Substitutions in a minibinder against a bacterial response regulator

The target, a response regulator transcription factor from an Anaerolineae bacterium (possibly just one domain of it): MSKVRVILADNESQVRQALHILLDHEMNMLVVGEASDAESLVEQTQISLPDLVLLDWELPGLSPTDPLSTLRSTCPNLQVIALSDWPGGQRQAIKAGANAFVSKVDSPERLLNALHAMDTKIKNS

The starting binder, 89 residues long: MSEFAKVEKIEREGDKVVVYARRDGKLIRLEAPLETEAAKKFADEIVKNQKDKEYSAYKKGDYYYLEQEGVKNKWLRQAMYEAFKLKAQ

The predicted pose of the binder on its target:
């Protein structure tokens, strides 16, 4: 089974590098691209054809009403973990089509647990 | 006996990050290897932006760990712990 291919999408470079470090140390996943806004995320998705995006739900330029449709026109099976500081964001993110939600202010274990579940899901599909 | 050292400067030296910190008035030099491109980029971002930030080095066991003041994102804090296990020289 090949490694899950991941794009990191957050407007802050330090957050993207932190996620990269955590993935390198704790997961068997491959970072294949980075994006700082919705436009670059669409471009990176087209270039790398990822399995998974770690997506800041407040990413600049993300559509407030239909944030994932353009990405999934290119990658119909794309898995999305929504990341947010906003405490009420889980229900809205899942309703908008995210496959999981993780709060940025929770422990790193919550993120790692979601990543492990996603790794299993993708490899079993 | 303080478990924290106040960071005065962070530098990149080849494949190492170097931290100069003051603990109880005494300057100490701490360093960690940078073994991945992600760690190198992370260190370079910290070095580039350090003038706008406050850092401490917290001693735990045989290592010091770099902490940025005011950071609420626990992933950033954990990534600093994973990437920068600093040893005194």
């Amino acid at each position: 089974m090949s490694k899950v291919r991941v794009i990191l999408a957050d407007n802050e470079s330090q957050v993207r590098q932190a996620l990269h470090i955590l993935l390198d140390h704790e997961m068997n996943m491959l970072v294949v691209g980075e994006a700082s806004d919705a436009e670059s995320l669409v471009e990176q998705t087209q270039i790398s054809l990822p399995d998974l995006v770690l997506l800041d739900w407040e990413l600049p330029g993300l559509s407030p009403t239909d944030p994932l449709s353009t990405l999934r026109s290119t990658c119909p099976n794309l898995q999305v973990i929504a990341l947010s500081d906003w405490p009420g964001g889980q229900r809205q993110a899942i309703k908008a089509g995210a496959n999981a939600f993780v709060s940025k202010v929770d422990s790193p274990e919550r993120l790692l647990n979601a990543l492990h579940a996603m790794d299993t899901k993708i490899k079993n599909s | 006996m303080s478990e924290f050292a106040k960071v005065e400067k962070i530098e990149r030296e080849g494949d190492k990050v170097v931290v100069y910190a003051r603990r109880d008035g005494k300057l100490i030099r701490l360093e960690a290897p940078l073994e991945t491109e992600a760690a190198k980029k992370f260190a370079d971002e910290i070095v580039k932006n350090q003038k706008d930030k406050e850092y401490s080095a917290y001693k735990k066991g045989d290592y010091y760990y770099l902490e940025q003041e005011g950071v609420k994102n626990k992933w950033l804090r954990q990534a600093m712990y994973e990437a920068f296990k600093l040893k005194a020289q």

The site took in the target helix running from S13 to E26, the loop around K104 and the helix beginning at P108. From the binder's first helix, A38, K41, F42 and E45 faced target S13, Q17, H20 and I21. From its second, W75, L76, Q78, A79, E82 and A83 covered a largely hydrophobic patch and its polar rim. All structures and outcomes here were computed, and none was verified by experiment. Each candidate was built on the best design so far, the template, and compared with it.

The first candidate, E82D, left predicted affinity about the same. The shorter acid lost the hydrogen bond to target H25 but still rested against that ring, and still put negative charge near target E26. That bond apparently counted for little. The template was unchanged.

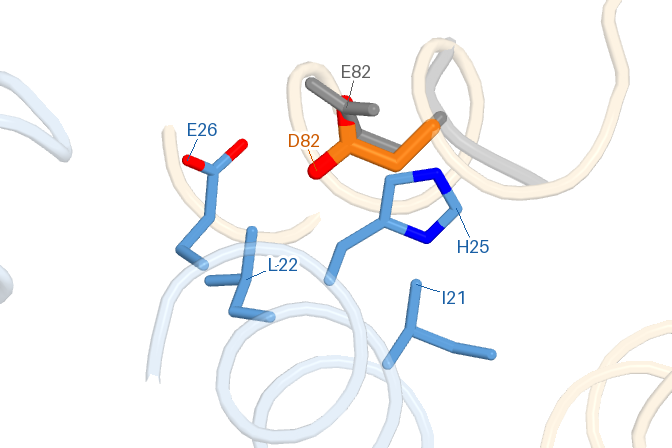
E82D near target H25 and E26, with the old side chain in gray, the new one in orange and target residues in blue. Each close-up shows one of several predicted models, with close polar atoms joined by dashes; the text follows the consensus of the predictions, so the two can differ.

With K53E and Q78R, predicted affinity increased. R78 kept the glutamine's packing on target L22 and P108 and added salt bridges to target E26 and E109. Binder loop residue 53 gave up only a marginal contact with target Q14, and binder K41 eased off target Q17. The salt bridges were the likeliest source of the gain, though neither substitution was tested alone. This became the template.

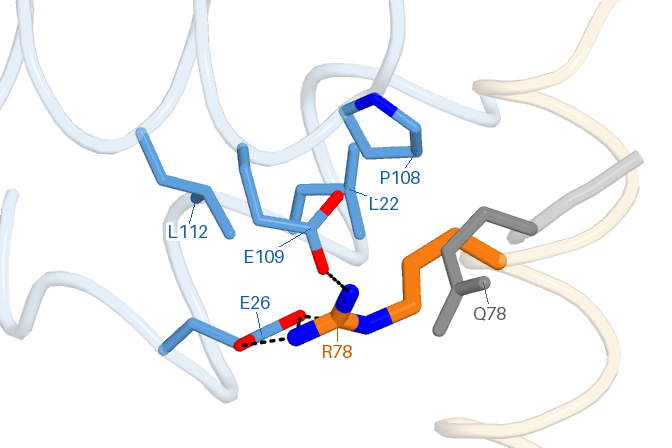
Q78R among target L22, E26, P108 and E109.

A38G with K74E was predicted to be harmless, without being an improvement. Glycine traded the alanine's packing on target H20 for a backbone hydrogen bond to target D24, and binder T36 picked up target D24 and H25. Binder residue 74 lay against target P108 with either charge. Neither substitution was kept.

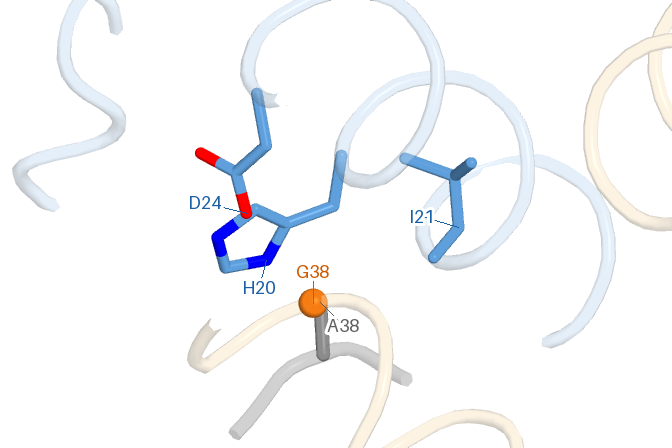
A38G beside target H20, I21 and D24.

For W75R with R78W, predicted affinity fell sharply, and no reliable pose emerged. In the template, W75 had sat among target V15, L19, L83, K104, P108 and L111, a mostly nonpolar pocket where a charge would be costly to bury. Tryptophan at 78 also could not replace the arginine's salt bridges. Either substitution could have been responsible.

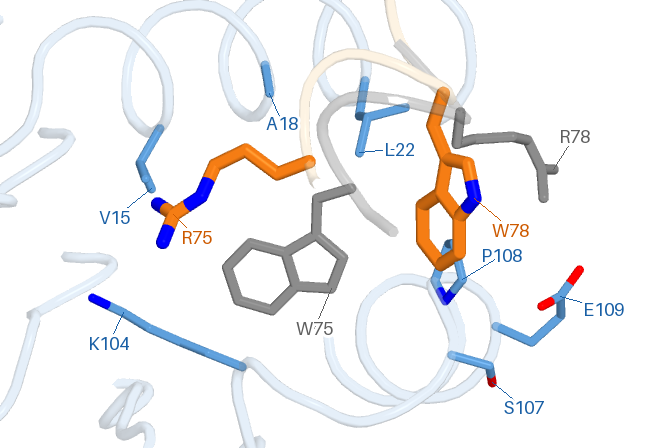
W75R and R78W laid onto the earlier design's pose, near target V15, L22, P108 and E109.

K41R and E45N made no real difference in silico. Both original residues, on the binder's first helix, had only grazed the target in this template. R41 gained a hydrogen bond to target H20 and a salt bridge to target E34, while N45 merely brushed target Q17 and binder E82 lost its packing on target H25. The new polar contacts brought no net benefit, and the template stayed.

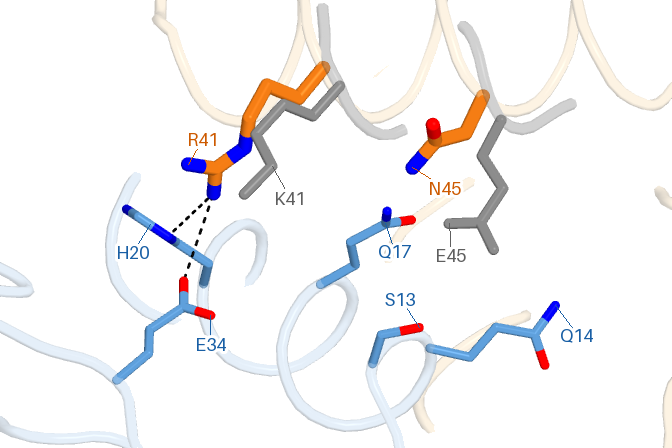
E45N and K41R with target S13, Q17, H20 and E34.

The L76M and R78Y candidate underperformed in silico. M76 added target V15 to the leucine's contacts with Q14 and A18. Y78 still packed on target L22 and P108 and hydrogen bonded to E26, but the salt bridges were gone. Nearby, binder A79 left target L22, and K74 shifted from target P108 to D106. A neutral ring was probably a poor exchange for a positive charge on this acidic rim.

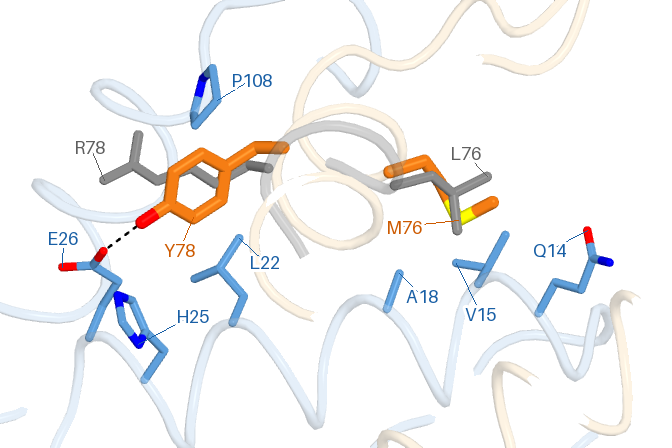
R78Y and L76M with target V15, A18, L22, E26 and P108.

Next came R23V and E45D, and predicted affinity rose. Binder residue 23, on a strand, had no lasting target contact before or after. Where E45 had only skimmed the surface, D45 packed on target S13 and Q14 and hydrogen bonded to S13 and the Q14 backbone. A short carboxylate suits the start of a helix, where backbone NH groups lack partners, so D45 was the more plausible contributor. Both were carried into the new template.

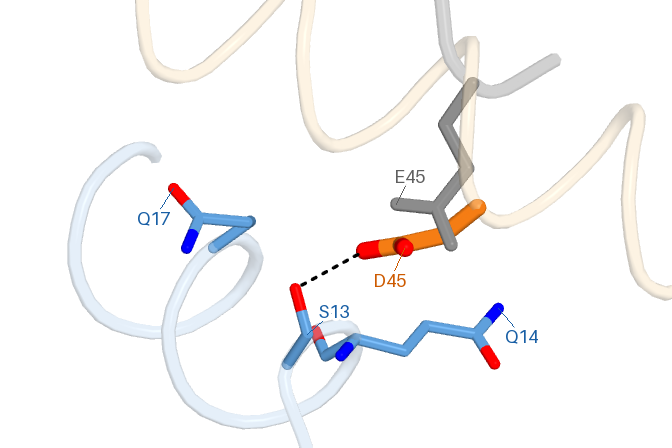
E45D beside target S13, Q14 and Q17.

F42I with N73M was predicted to be very harmful, and the complex could not be modelled with confidence. The F42 ring had spread across target Q14, Q17, A18 and I21, whereas binder loop residue N73 had made only faint contact with target V15 and K104. A smaller, branched side chain probably could not cover the same stretch of helix, although the methionine could not be cleared of blame.

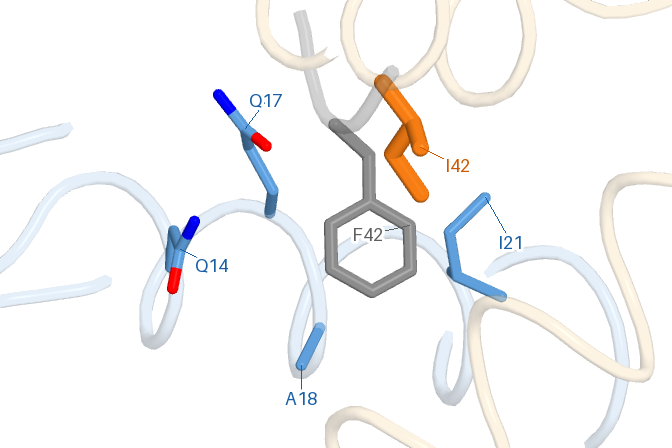
F42I against target Q14, Q17, A18 and I21.

Predicted affinity decreased with D45S and R78K. Serine lost the aspartate's hydrogen bonds and was left just touching target Q14. Lysine held on to target L22, P108 and E26 but lost the salt bridge to E109, suggesting that arginine's broader charged group was better at spanning the two acids. Both losses may have mattered.

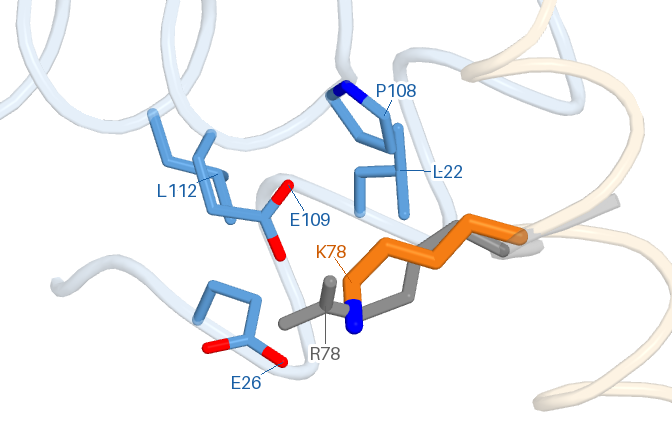
R78K among target L22, E26, P108 and E109.

Combining K41E and W75K lowered predicted affinity greatly and left no dependable pose. Binder K41 had packed on target Q17, and an acid there might have been unwelcome near target E34. The more obvious problem was lysine at 75, which offered a charged amine to a pocket lined by target L19, L22, L83 and L111.

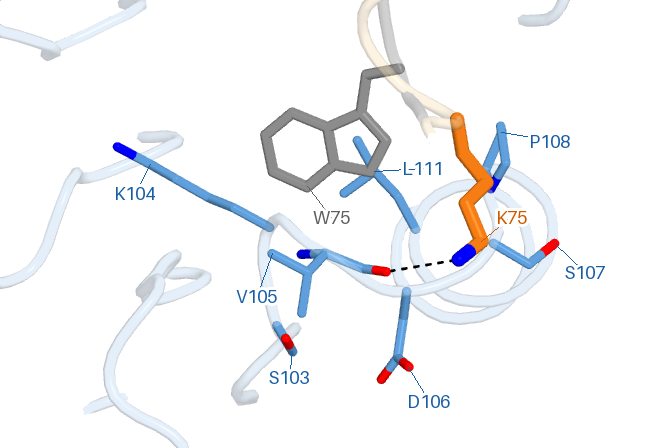
W75K near target K104, P108 and L111.

The pairing of E54I and W75K underperformed badly in silico, again with no trustworthy pose. Binder E54 sat in a loop with no regular target contact. That strengthened the suspicion that the charge at 75 was responsible, though an effect on the binder's own fold remained possible.

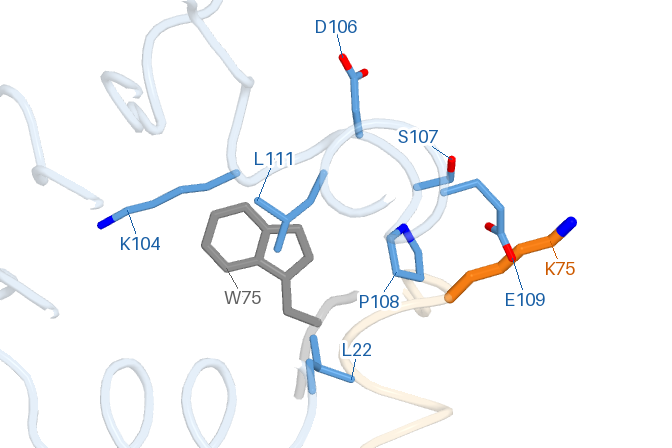
W75K laid onto the earlier design's pose, near target L22, K104, P108 and L111.

A38E with D45E brought a steep fall in predicted affinity, and the pose became uncertain. Binder A38 had rested on target H20, close to the acidic D24, and D45 had hydrogen bonded at target S13 and Q14. Earlier templates had docked with E45, so that reversion alone seemed unlikely to explain so large a drop.

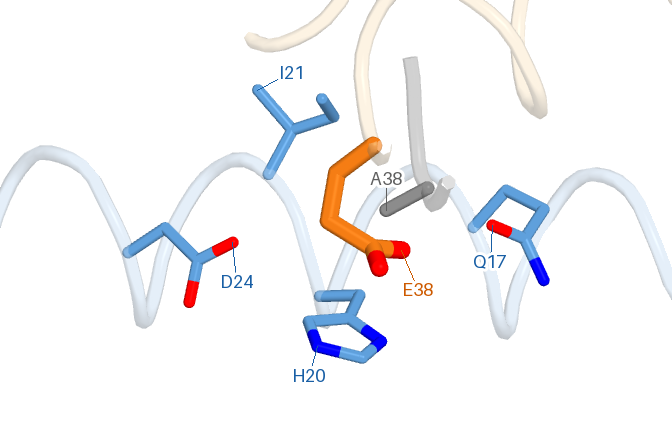
A38E near target Q17, H20, I21 and D24.

With A38H and R78E, predicted affinity decreased. Histidine found room against target H20 and I21. E78 kept the packing on target L22 and P108, but replaced the salt bridges with an acid facing acids, the likelier cause of the decline. Gains elsewhere, including hydrogen bonds from binder K74 to the target K104 backbone and from binder E82 to target H25, did not make up the difference.

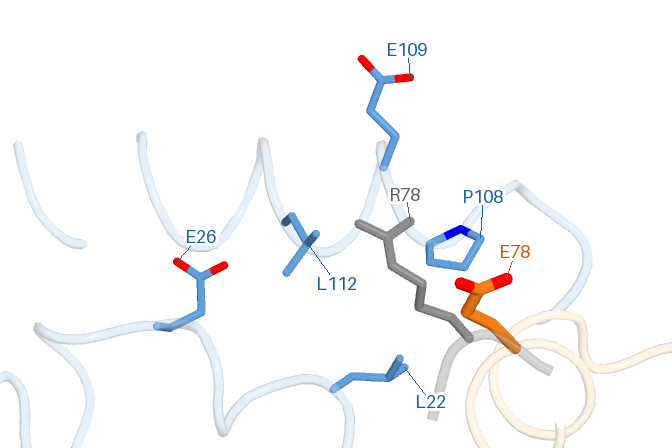
R78E among target L22, E26, P108 and E109.

A38E alone was predicted to be severely harmful, yielding no credible pose. Replacing the small methyl group against target H20 with glutamate was therefore enough to account for the earlier A38E and D45E result. Since histidine had been accommodated, size was probably not the whole story, and repulsion from target D24 may have contributed.

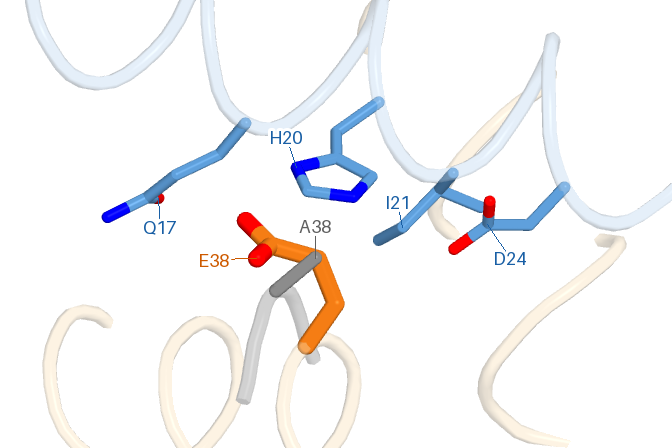
A38E with target H20, I21 and D24.

Predicted affinity dropped a long way for A38L with F42I, and no convincing complex formed. Leucine may have crowded target H20, while isoleucine removed the ring that had covered target Q14 through I21. Both candidates containing F42I lost their pose, which pointed to the phenylalanine without isolating it.

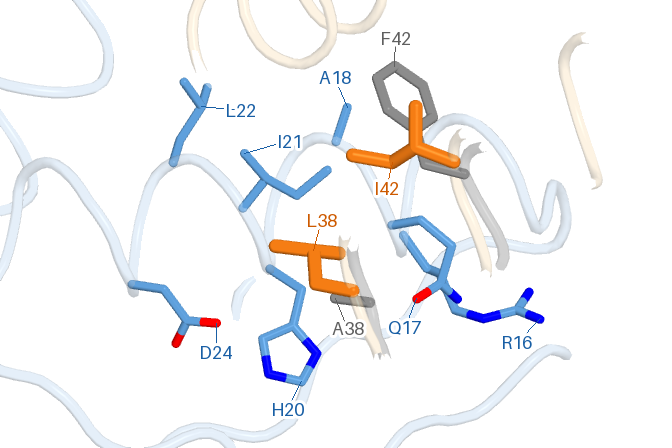
A38L and F42I laid onto the earlier design's pose, near target Q17, A18, H20 and I21.

D45Q and A83W also cut predicted affinity heavily, leaving the pose unresolved. Glutamine was longer than the aspartate that had fitted at target S13 and Q14, and lacked its charge. Binder A83 had packed on target I21 in the starting design, so tryptophan may have had too little room. The two effects could not be separated.

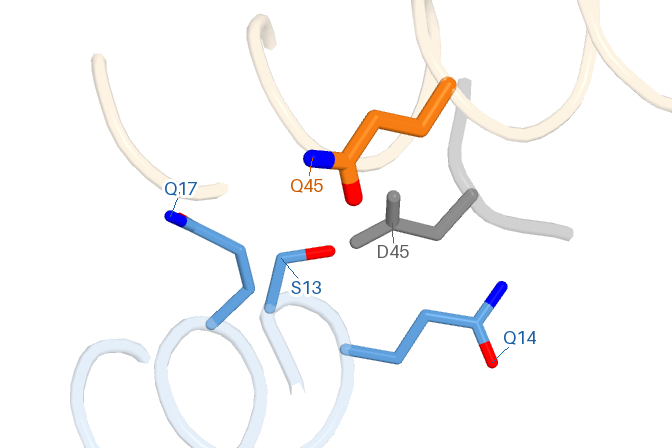
D45Q beside target S13, Q14 and Q17.

W75I outperformed the template in silico. Isoleucine packed on target A18, L19, K104 and L111, giving up the tryptophan's contacts with V15, L22, L83 and P108. Meanwhile binder N73 settled on target K104, and binder K74 packed on target V105 and formed a backbone hydrogen bond with K104. A smaller hydrophobic residue may have let this segment sit closer to the target loop. W75I was carried forward.

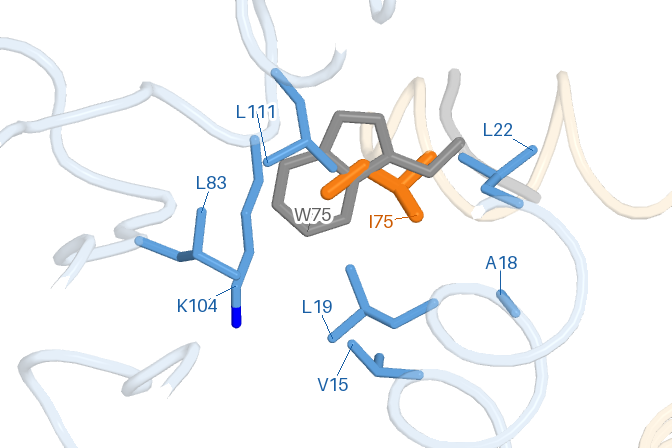
W75I among target A18, L19, K104 and L111.

N73R with E82I was predicted to be helpful. N73 had leaned on target K104, whereas R73 packed on target V15 and formed salt bridges with target E12 and D85, despite the like charge of K104 nearby. I82 gave up the hydrogen bond to target H25, but packed on I21 and H25 and removed an acid from beside target E26. Binder K74 gained target P108, while I75 lost A18, K104 and L111. Either substitution could have driven the gain, and both were kept.

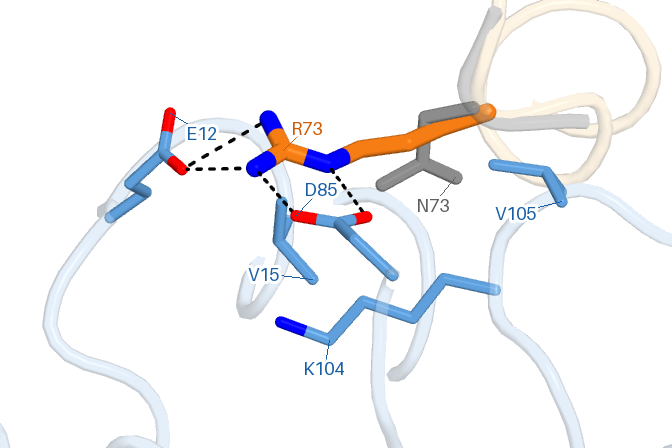
N73R with target E12, V15, D85 and K104.

That candidate was the best overall, with a confidently modelled interface and far higher predicted affinity than the start. It carried R23V, E45D, K53E, N73R, W75I, Q78R and E82I.

The final sequence: MSEFAKVEKIEREGDKVVVYARVDGKLIRLEAPLETEAAKKFADDIVKNQKDEEYSAYKKGDYYYLEQEGVKRKILRRAMYIAFKLKAQ

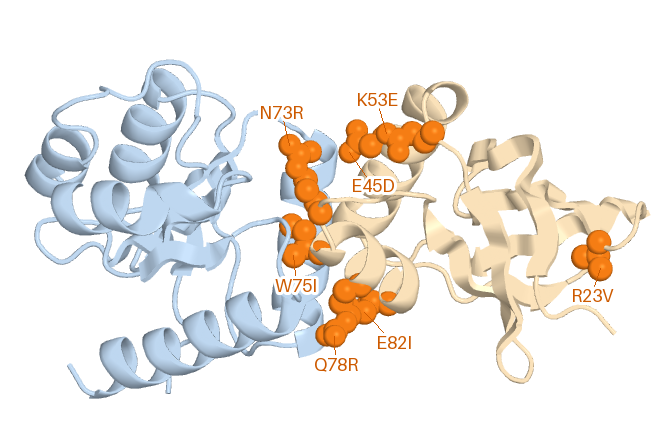
The whole final complex, with the target in pale blue, the binder in pale orange and the side chains that differ from the start as orange spheres.

For this target, the predictions favored a hydrophobic center with charges matched to the rim. At the center were binder F42 across target Q14, Q17, A18 and I21, A79 on target A18 and I21, and L76 on target Q14. Position 75, which ended up on target L19 and L22, suited a nonpolar side chain, and isoleucine did better than tryptophan. Around these, the favored choices were arginine at 78 for target E26 and E109, arginine at 73 for target E12 and D85, aspartate at 45 for target S13 and Q14, and isoleucine at 82 against target I21 and H25. Position 38 did best with alanine or glycine.

The predictions argued most directly against glutamate at binder position 38. They also disfavored positive charge at 75, isoleucine in place of F42, replacing R78 and, more tentatively, a large ring at 83. Only W75I and A38E changed the outcome as single substitutions, so the other preferences were inferred from pairs.